The target is an E2F/DP family winged-helix DNA-binding domain-containing protein from Otomorpha.

Target sequence: THTHTTEPHFAWHYRCDVSLWKLTKRFMELFCMAPDGILDLKEATQKLGTHKRRVYDITNVLFGIDVIQKESANKIKWS

Starting antibody Fv, with residues numbered sequentially along each chain: VH: QVQLQQSGPGLVKPSQTLSLTCTVAGGSISNRNYHWSWIRQPAGKGLEWIGRILILGFAAYNPSLKSRVTISVDTSKNQFSLRLSSVTAEDTAVYYCARDYHVRGSGPEWIDVWGKGTTVTVSS VL: AIRMTQSPSSLSASVGDRVTITCQASQDLKKHVNWYQQKPGKAPKLLIYVASNLHTGVPSRFSGSGFGTDFTFTISSLQPEDIATYYCQQSYIMLFTFGQGTKLEIK

All structures and binding effects described here were predicted by a computer model, and none was measured.

## Step 1: heavy-chain G105S

Heavy-chain Gly105, in CDR-H3, used its backbone to hydrogen-bond with the target's Lys77. With serine in its place, the design was predicted to bind more weakly than the starting antibody.

The binder shifted, Ser105 only grazed target Gln69 and Lys77, and heavy-chain His35 and His102 lost contact with target Trp78. Glycine allows backbone shapes that other residues resist, and this loop may have needed one.

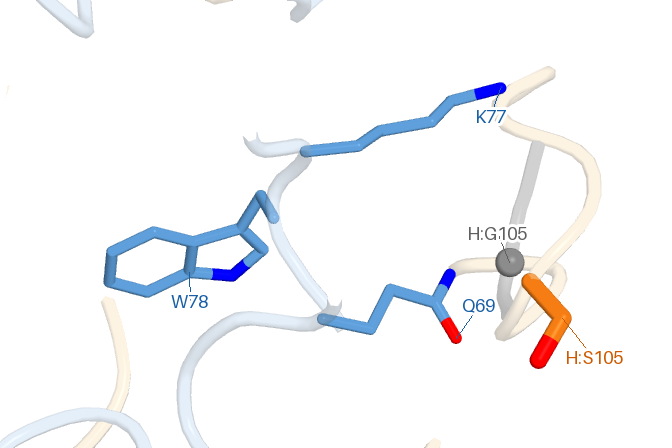
Heavy-chain G105S near target Gln69, Lys77 and Trp78, with the old side chain in gray, the new one in orange and target residues in blue. Dashes in these pictures mark polar contacts in a single prediction; the discussion ignores those that don't recur across predictions.

## Step 2: light-chain I93D

In CDR-L3, light-chain Ile93 rested against the target's Met33. The modelled interface deteriorated when it was swapped for aspartate.

Asp93 still touched Met33, as light-chain Leu95 now did, but heavy-chain His35 and His102 left target Trp78, and light-chain Met94 left target Phe31. A charged group was probably a poor partner for the nonpolar methionine.

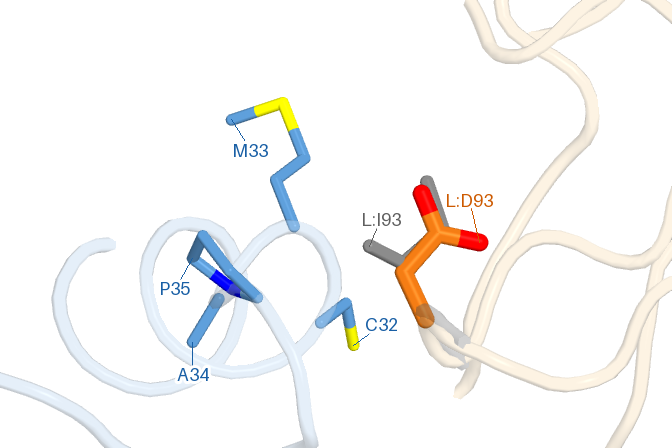
Light-chain I93D beside target Cys32, Met33, Ala34 and Pro35.

## Step 3: heavy-chain G57D/G107N

Two heavy-chain glycines changed together: Gly57 in CDR-H2, which had no lasting contact with the target, and Gly107 in CDR-H3, which brushed target Asp36. The variant was predicted to bind more tightly and became the best design so far.

Asn107 lay against Asp36, hydrogen-bonding to its backbone and side chain, while Asp57 found no steady partner. Heavy-chain Arg104 also settled against target Ser79, and heavy-chain Leu56 left target Ile65. The asparagine amide, a good hydrogen-bond donor for aspartate, was the likelier source of the gain, but neither swap was tried alone.

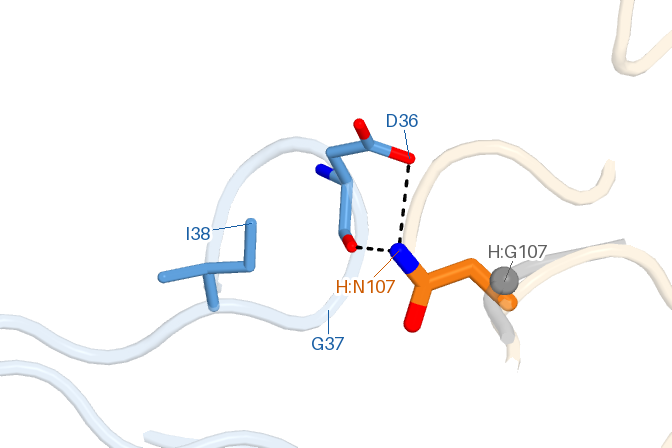
Heavy-chain G107N with target Asp36, Gly37 and Ile38, the old binder laid onto the new pose.

## Step 4: heavy-chain R104S

Heavy-chain Arg104, in CDR-H3, formed a salt bridge with target Asp66 and leaned on target Ser79, hydrogen-bonding to its backbone. A serine here gave a design predicted to bind more weakly than the best design so far.

Ser104 made only faint contact with target Gln69 and Ser79. It seemingly lacked the reach and positive charge needed to engage Asp66.

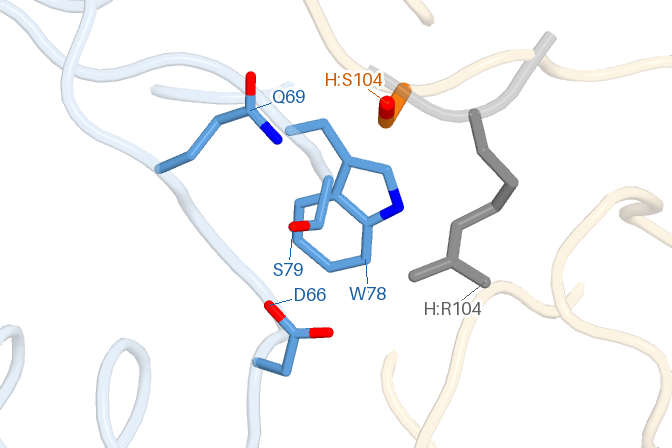
Heavy-chain R104S among target Asp66, Gln69, Trp78 and Ser79.

## Step 5: light-chain I93K

Light-chain Ile93, still against target Met33, was next swapped for lysine. The modelled interface deteriorated sharply.

Lys93 kept the Met33 contact and nothing changed elsewhere, so the contacts did not explain the size of the loss. With both charges faring poorly here, the position probably favored a nonpolar side chain, since shielding any charge from water is costly.

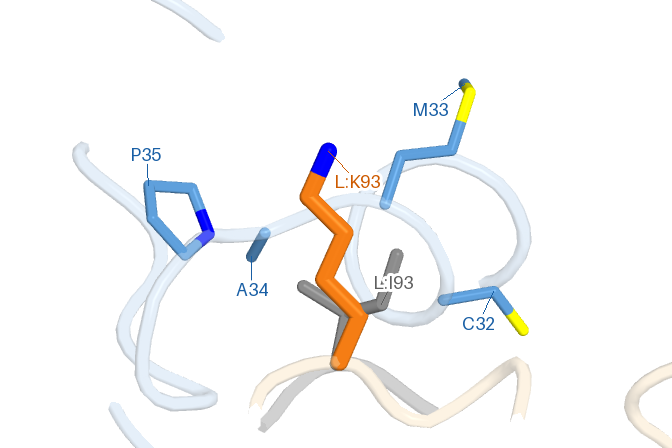
Light-chain I93K alongside the target stretch from Cys32 to Pro35.

## Step 6: heavy-chain L54D

Aspartate replaced heavy-chain Leu54, a CDR-H2 residue that sat against the target's Trp78. This design was predicted to bind far more weakly.

Asp54 hardly reached the tryptophan. Heavy-chain Phe58 picked up contact with that ring, but heavy-chain Ile55 lost target Val67 and Trp78, and heavy-chain Ala60 lost target Cys32. Putting a short, charged group beside an aromatic surface appeared to unsettle the surrounding hydrophobic patch.

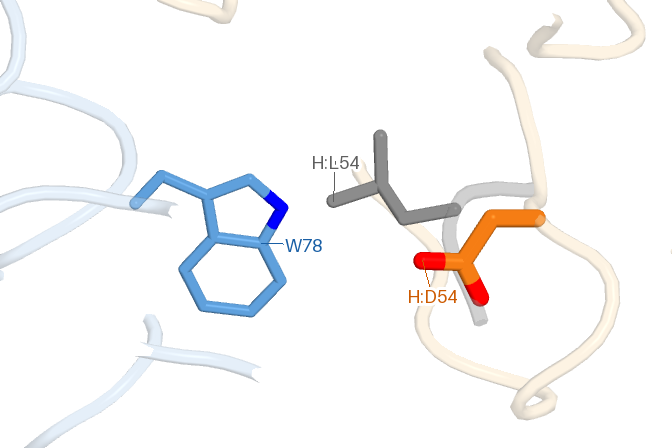
Heavy-chain L54D and target Trp78, with the old binder superimposed on the new pose.

## Step 7: heavy-chain N107D/light-chain K30Y

Both swaps involved partners of target Asp36: heavy-chain Asn107 hydrogen-bonded to it, and light-chain Lys30, in CDR-L1, formed a salt bridge with it. The modelled interface deteriorated greatly.

The variant could not be placed reliably on the target, leaving its contacts unknown. Adding a negative charge near Asp36 while removing a positive one plausibly turned attraction into repulsion, although the share of each swap could not be separated.

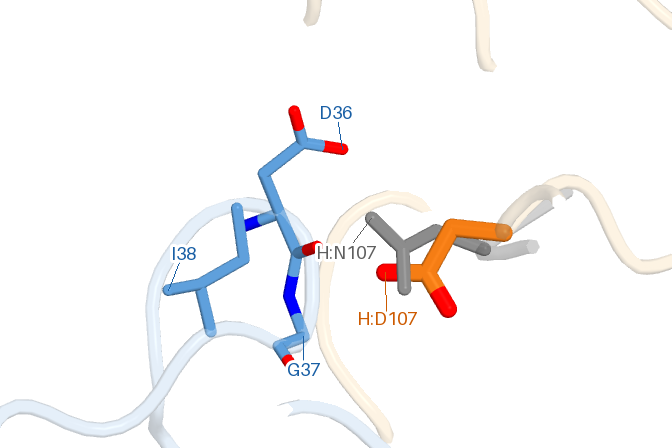
Heavy-chain N107D near target Asp36, Gly37 and Ile38, the variant laid onto the earlier design's pose.

## Step 8: heavy-chain R104N

Heavy-chain Arg104, the partner of target Asp66 and Ser79, was changed this time to asparagine. The resulting antibody was predicted to bind more weakly.

Asn104 merely skimmed target Gln69, and the return of heavy-chain Leu56 to target Ile65 did not compensate. As with serine, a shorter, neutral side chain was apparently no substitute for the salt bridge.

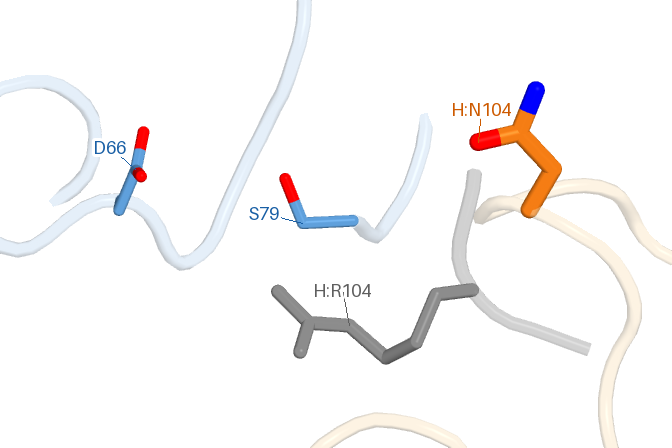
Heavy-chain R104N with target Asp66 and Ser79.

## Step 9: heavy-chain I55T

Heavy-chain Ile55, in CDR-H2, touched the target's Val67 and Trp78. Threonine left the modelled interface essentially unchanged in quality, and the swap was not carried forward.

Thr55 held the same partners, though heavy-chain Ala60 lost target Cys32. Threonine branches close to the backbone as isoleucine does, which may have preserved enough of the shape.

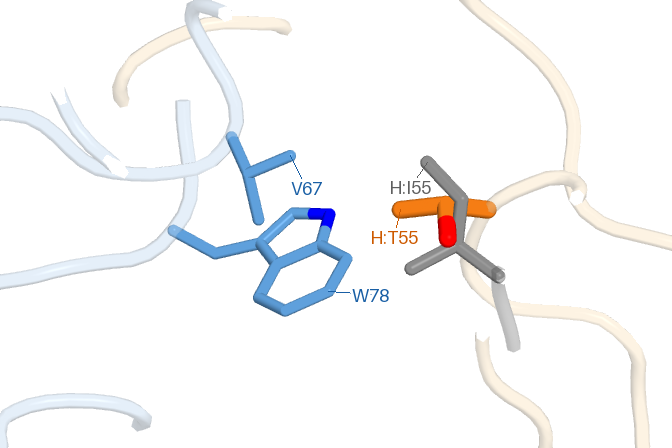
Heavy-chain I55T next to target Val67 and Trp78.

## Step 10: heavy-chain L54Q/L56S

Two CDR-H2 leucines were made polar: heavy-chain Leu54, which lay against target Trp78, and Leu56, which at this stage touched target Pro8 and His9. The design was predicted to bind much more weakly.

No dependable arrangement of the complex emerged. A loss of hydrophobic contact at position 54 would agree with step 6, but L56S may also have contributed.

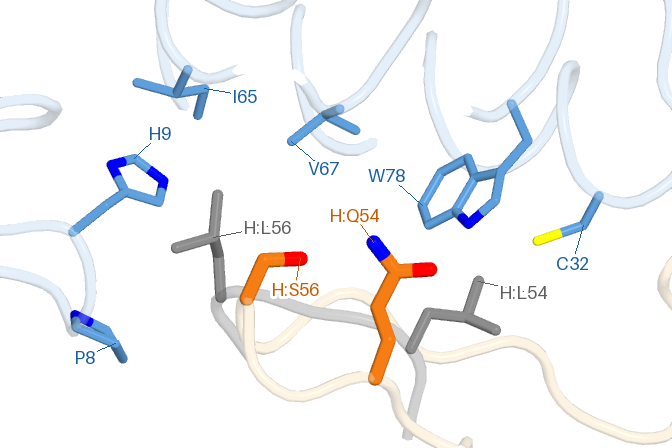
Heavy-chain L54Q/L56S, overlaid on the earlier design's pose, with target Pro8, His9, Cys32, Ile65, Val67 and Trp78.

## Step 11: heavy-chain F58L

The ring of heavy-chain Phe58, in CDR-H2, spanned target Thr24 and Met28. When leucine took its place, the modelled interface deteriorated.

Leu58 reached only Met28. Being hydrophobic seemed insufficient here, and the broader aromatic ring probably covered more of the target's surface.

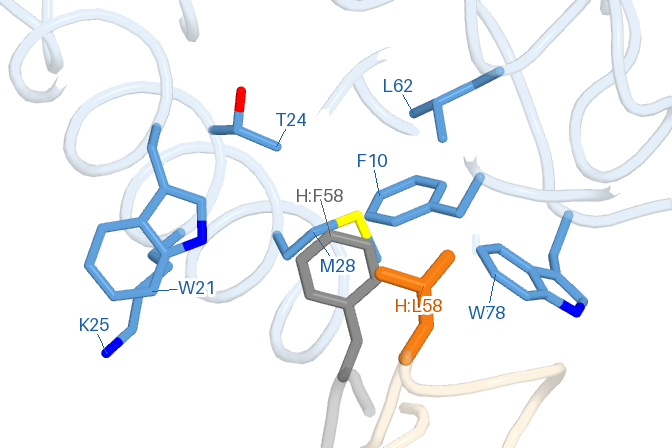
Heavy-chain F58L amid target residues including Trp21, Thr24, Lys25 and Met28.

## Step 12: heavy-chain A60I

Heavy-chain Ala60, whose methyl group met target Cys32 from CDR-H2, was enlarged to isoleucine. The variant was predicted to bind more weakly.

Ile60 touched the same cysteine and gained no other partner, while light-chain Lys30 lost its close fit against target Asp36. The extra bulk may have disturbed how the antibody was seated.

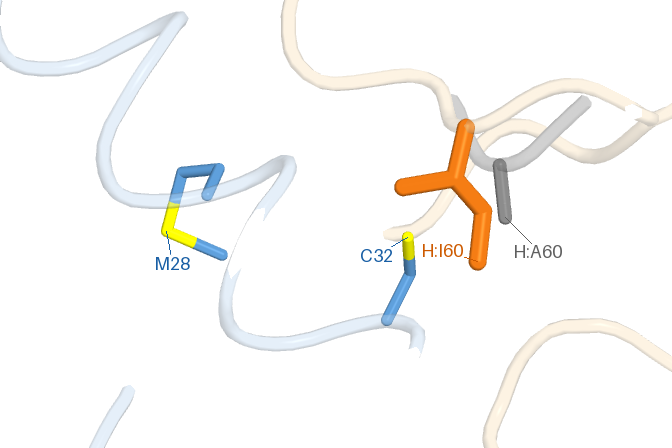
Heavy-chain A60I facing target Met28 and Cys32.

## Step 13: heavy-chain A59K

The neighboring heavy-chain Ala59, in only glancing contact with target Cys32, became lysine. With this swap the modelled interface deteriorated.

Lys59 engaged the cysteine just as lightly. Elsewhere, heavy-chain Arg32 gained a salt bridge with target Asp66, and heavy-chain Leu56 met target Ile65 and Val67. These gains left the outcome unexplained, a reminder that added contacts need not mean tighter predicted binding.

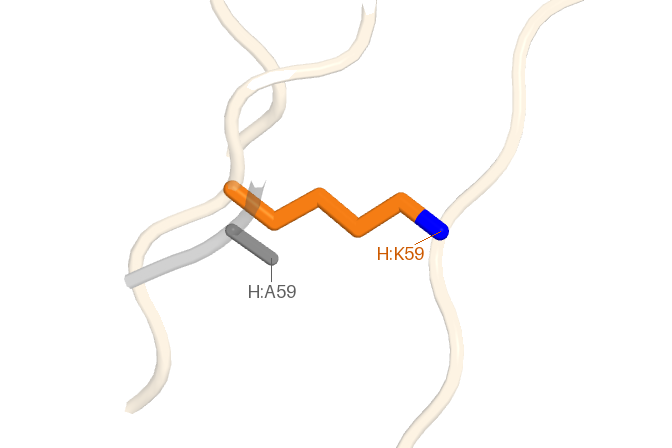
Heavy-chain A59K, with no target residue near enough to be drawn.

## Step 14: heavy-chain P108R

Arginine replaced heavy-chain Pro108, a CDR-H3 residue without any persistent target contact. Predicted to bind more tightly, this variant became the best design so far.

Arg108 had no steady partner either, so direct contacts did not account for the gain. Removing proline's backbone constraint might have helped the loop, or the positive charge might have acted at a distance.

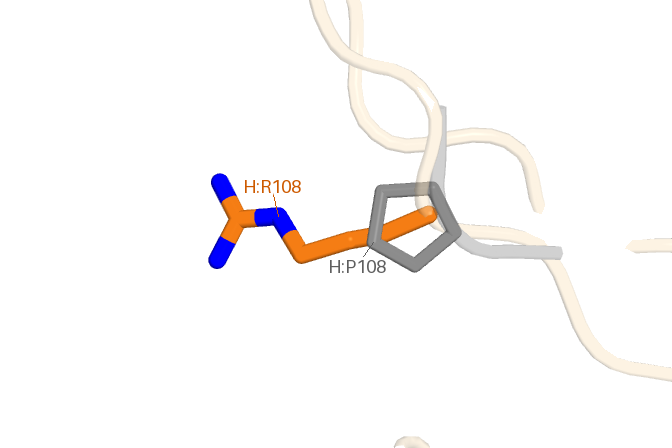
Heavy-chain P108R, with no target residue within drawing range.

## Step 15: light-chain M94K

Light-chain Met94, in CDR-L3, nestled among target Phe31, Cys32 and Trp78, and its backbone hydrogen-bonded to that of Cys32. The modelled interface improved with lysine here, and the swap joined the best design so far.

Lys94 kept the backbone bond and the contacts with Cys32 and Trp78, but not Phe31. The binder shifted: heavy-chain Phe58 traded target Thr24 for Glu29 and Cys32, and heavy-chain Ile55 and His102 left Trp78. Lysine's long hydrocarbon stem can stand in for methionine, and the new seating may have supplied the gain, though no salt bridge appeared to explain it.

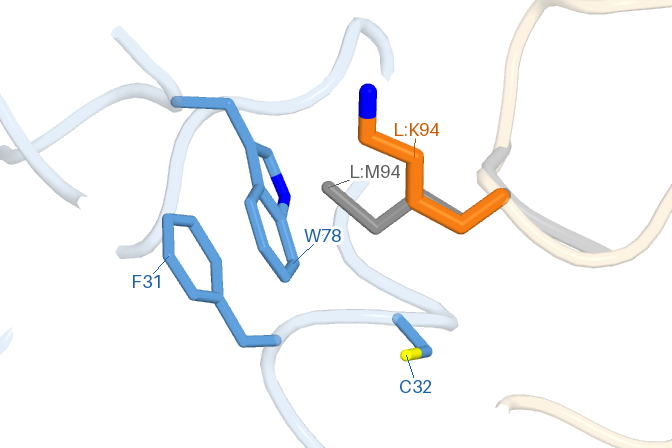
Light-chain M94K with target Phe31, Cys32 and Trp78.

## Step 16: heavy-chain L54G/light-chain L95G

Glycine replaced both heavy-chain Leu54, which bore on target Trp78, and light-chain Leu95 in CDR-L3, which lightly brushed target Cys32 and Met33. The design was predicted to bind far more weakly than the best design so far.

Its position on the target was too uncertain for contacts to be read. Losing the leucine beside Trp78 was again a likely cause, but the light-chain swap or looser loops could also have mattered.

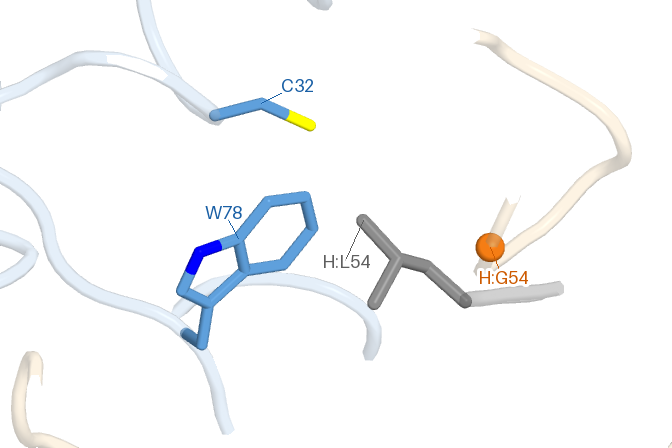
Heavy-chain L54G near target Cys32 and Trp78.

## Step 17: heavy-chain A60F

Heavy-chain Ala60, still touching target Cys32, was swapped for phenylalanine, and the modelled interface deteriorated.

Phe60 reached target Met28, Cys32 and Trp78, and light-chain Leu95 closed on Cys32. However, heavy-chain Phe58 gave up target Glu29 and Cys32 for Leu62, and heavy-chain Ile55 lost target Val67. Together with A60I, this suggested that a large residue here fitted only at the expense of other contacts.

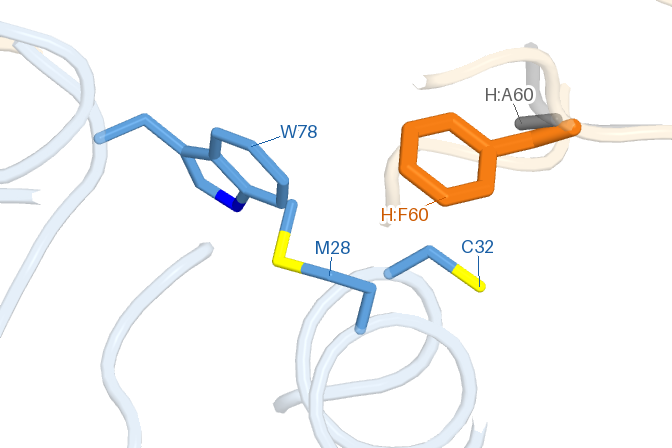
Heavy-chain A60F with target Met28, Cys32 and Trp78, the old binder laid onto the new pose.

## The resulting design

The best design overall came from step 15 and carried heavy-chain G57D/G107N/P108R and light-chain M94K. It was predicted to bind far more tightly than the starting antibody, and its interface was modelled with confidence.

Final sequence: VH: QVQLQQSGPGLVKPSQTLSLTCTVAGGSISNRNYHWSWIRQPAGKGLEWIGRILILDFAAYNPSLKSRVTISVDTSKNQFSLRLSSVTAEDTAVYYCARDYHVRGSNREWIDVWGKGTTVTVSS VL: AIRMTQSPSSLSASVGDRVTITCQASQDLKKHVNWYQQKPGKAPKLLIYVASNLHTGVPSRFSGSGFGTDFTFTISSLQPEDIATYYCQQSYIKLFTFGQGTKLEIK

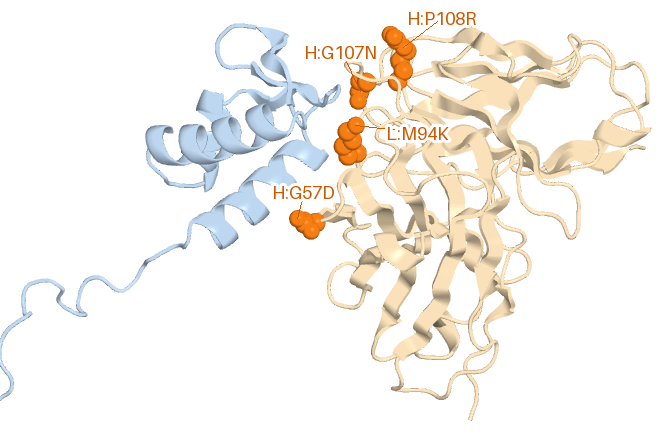
The whole final complex, with the target in pale blue, the binder in pale orange and side chains that differ from the start as orange spheres.

The predictions favored a largely hydrophobic center with polar anchors around it. In the heavy chain, that meant leucine at 54 against target Trp78, an aromatic ring at 58 over target Met28, and a small alanine at 60 against target Cys32, while position 55 accepted isoleucine or threonine beside target Val67. In the light chain, nonpolar Ile93 suited target Met33, and position 94 did better with lysine than methionine, keeping its backbone bond to target Cys32.

Around that center, the target's acidic residues were best matched by positive charges and hydrogen-bond donors. Heavy-chain Arg104 paired with target Asp66, and heavy-chain Lys66, never varied, with target Glu29. Target Asp36 was held by heavy-chain Asn107 and light-chain Lys30, His32 and Tyr92. Within CDR-H3, glycine was preferred to serine at 105, and arginine to proline at 108.

The predictions argued against charge at light-chain 93, bulk at heavy-chain 60, lysine at heavy-chain 59 and short neutral residues at heavy-chain 104. They strongly disfavored every design that gave up heavy-chain Leu54, as well as the paired swap that made the surroundings of target Asp36 more negative.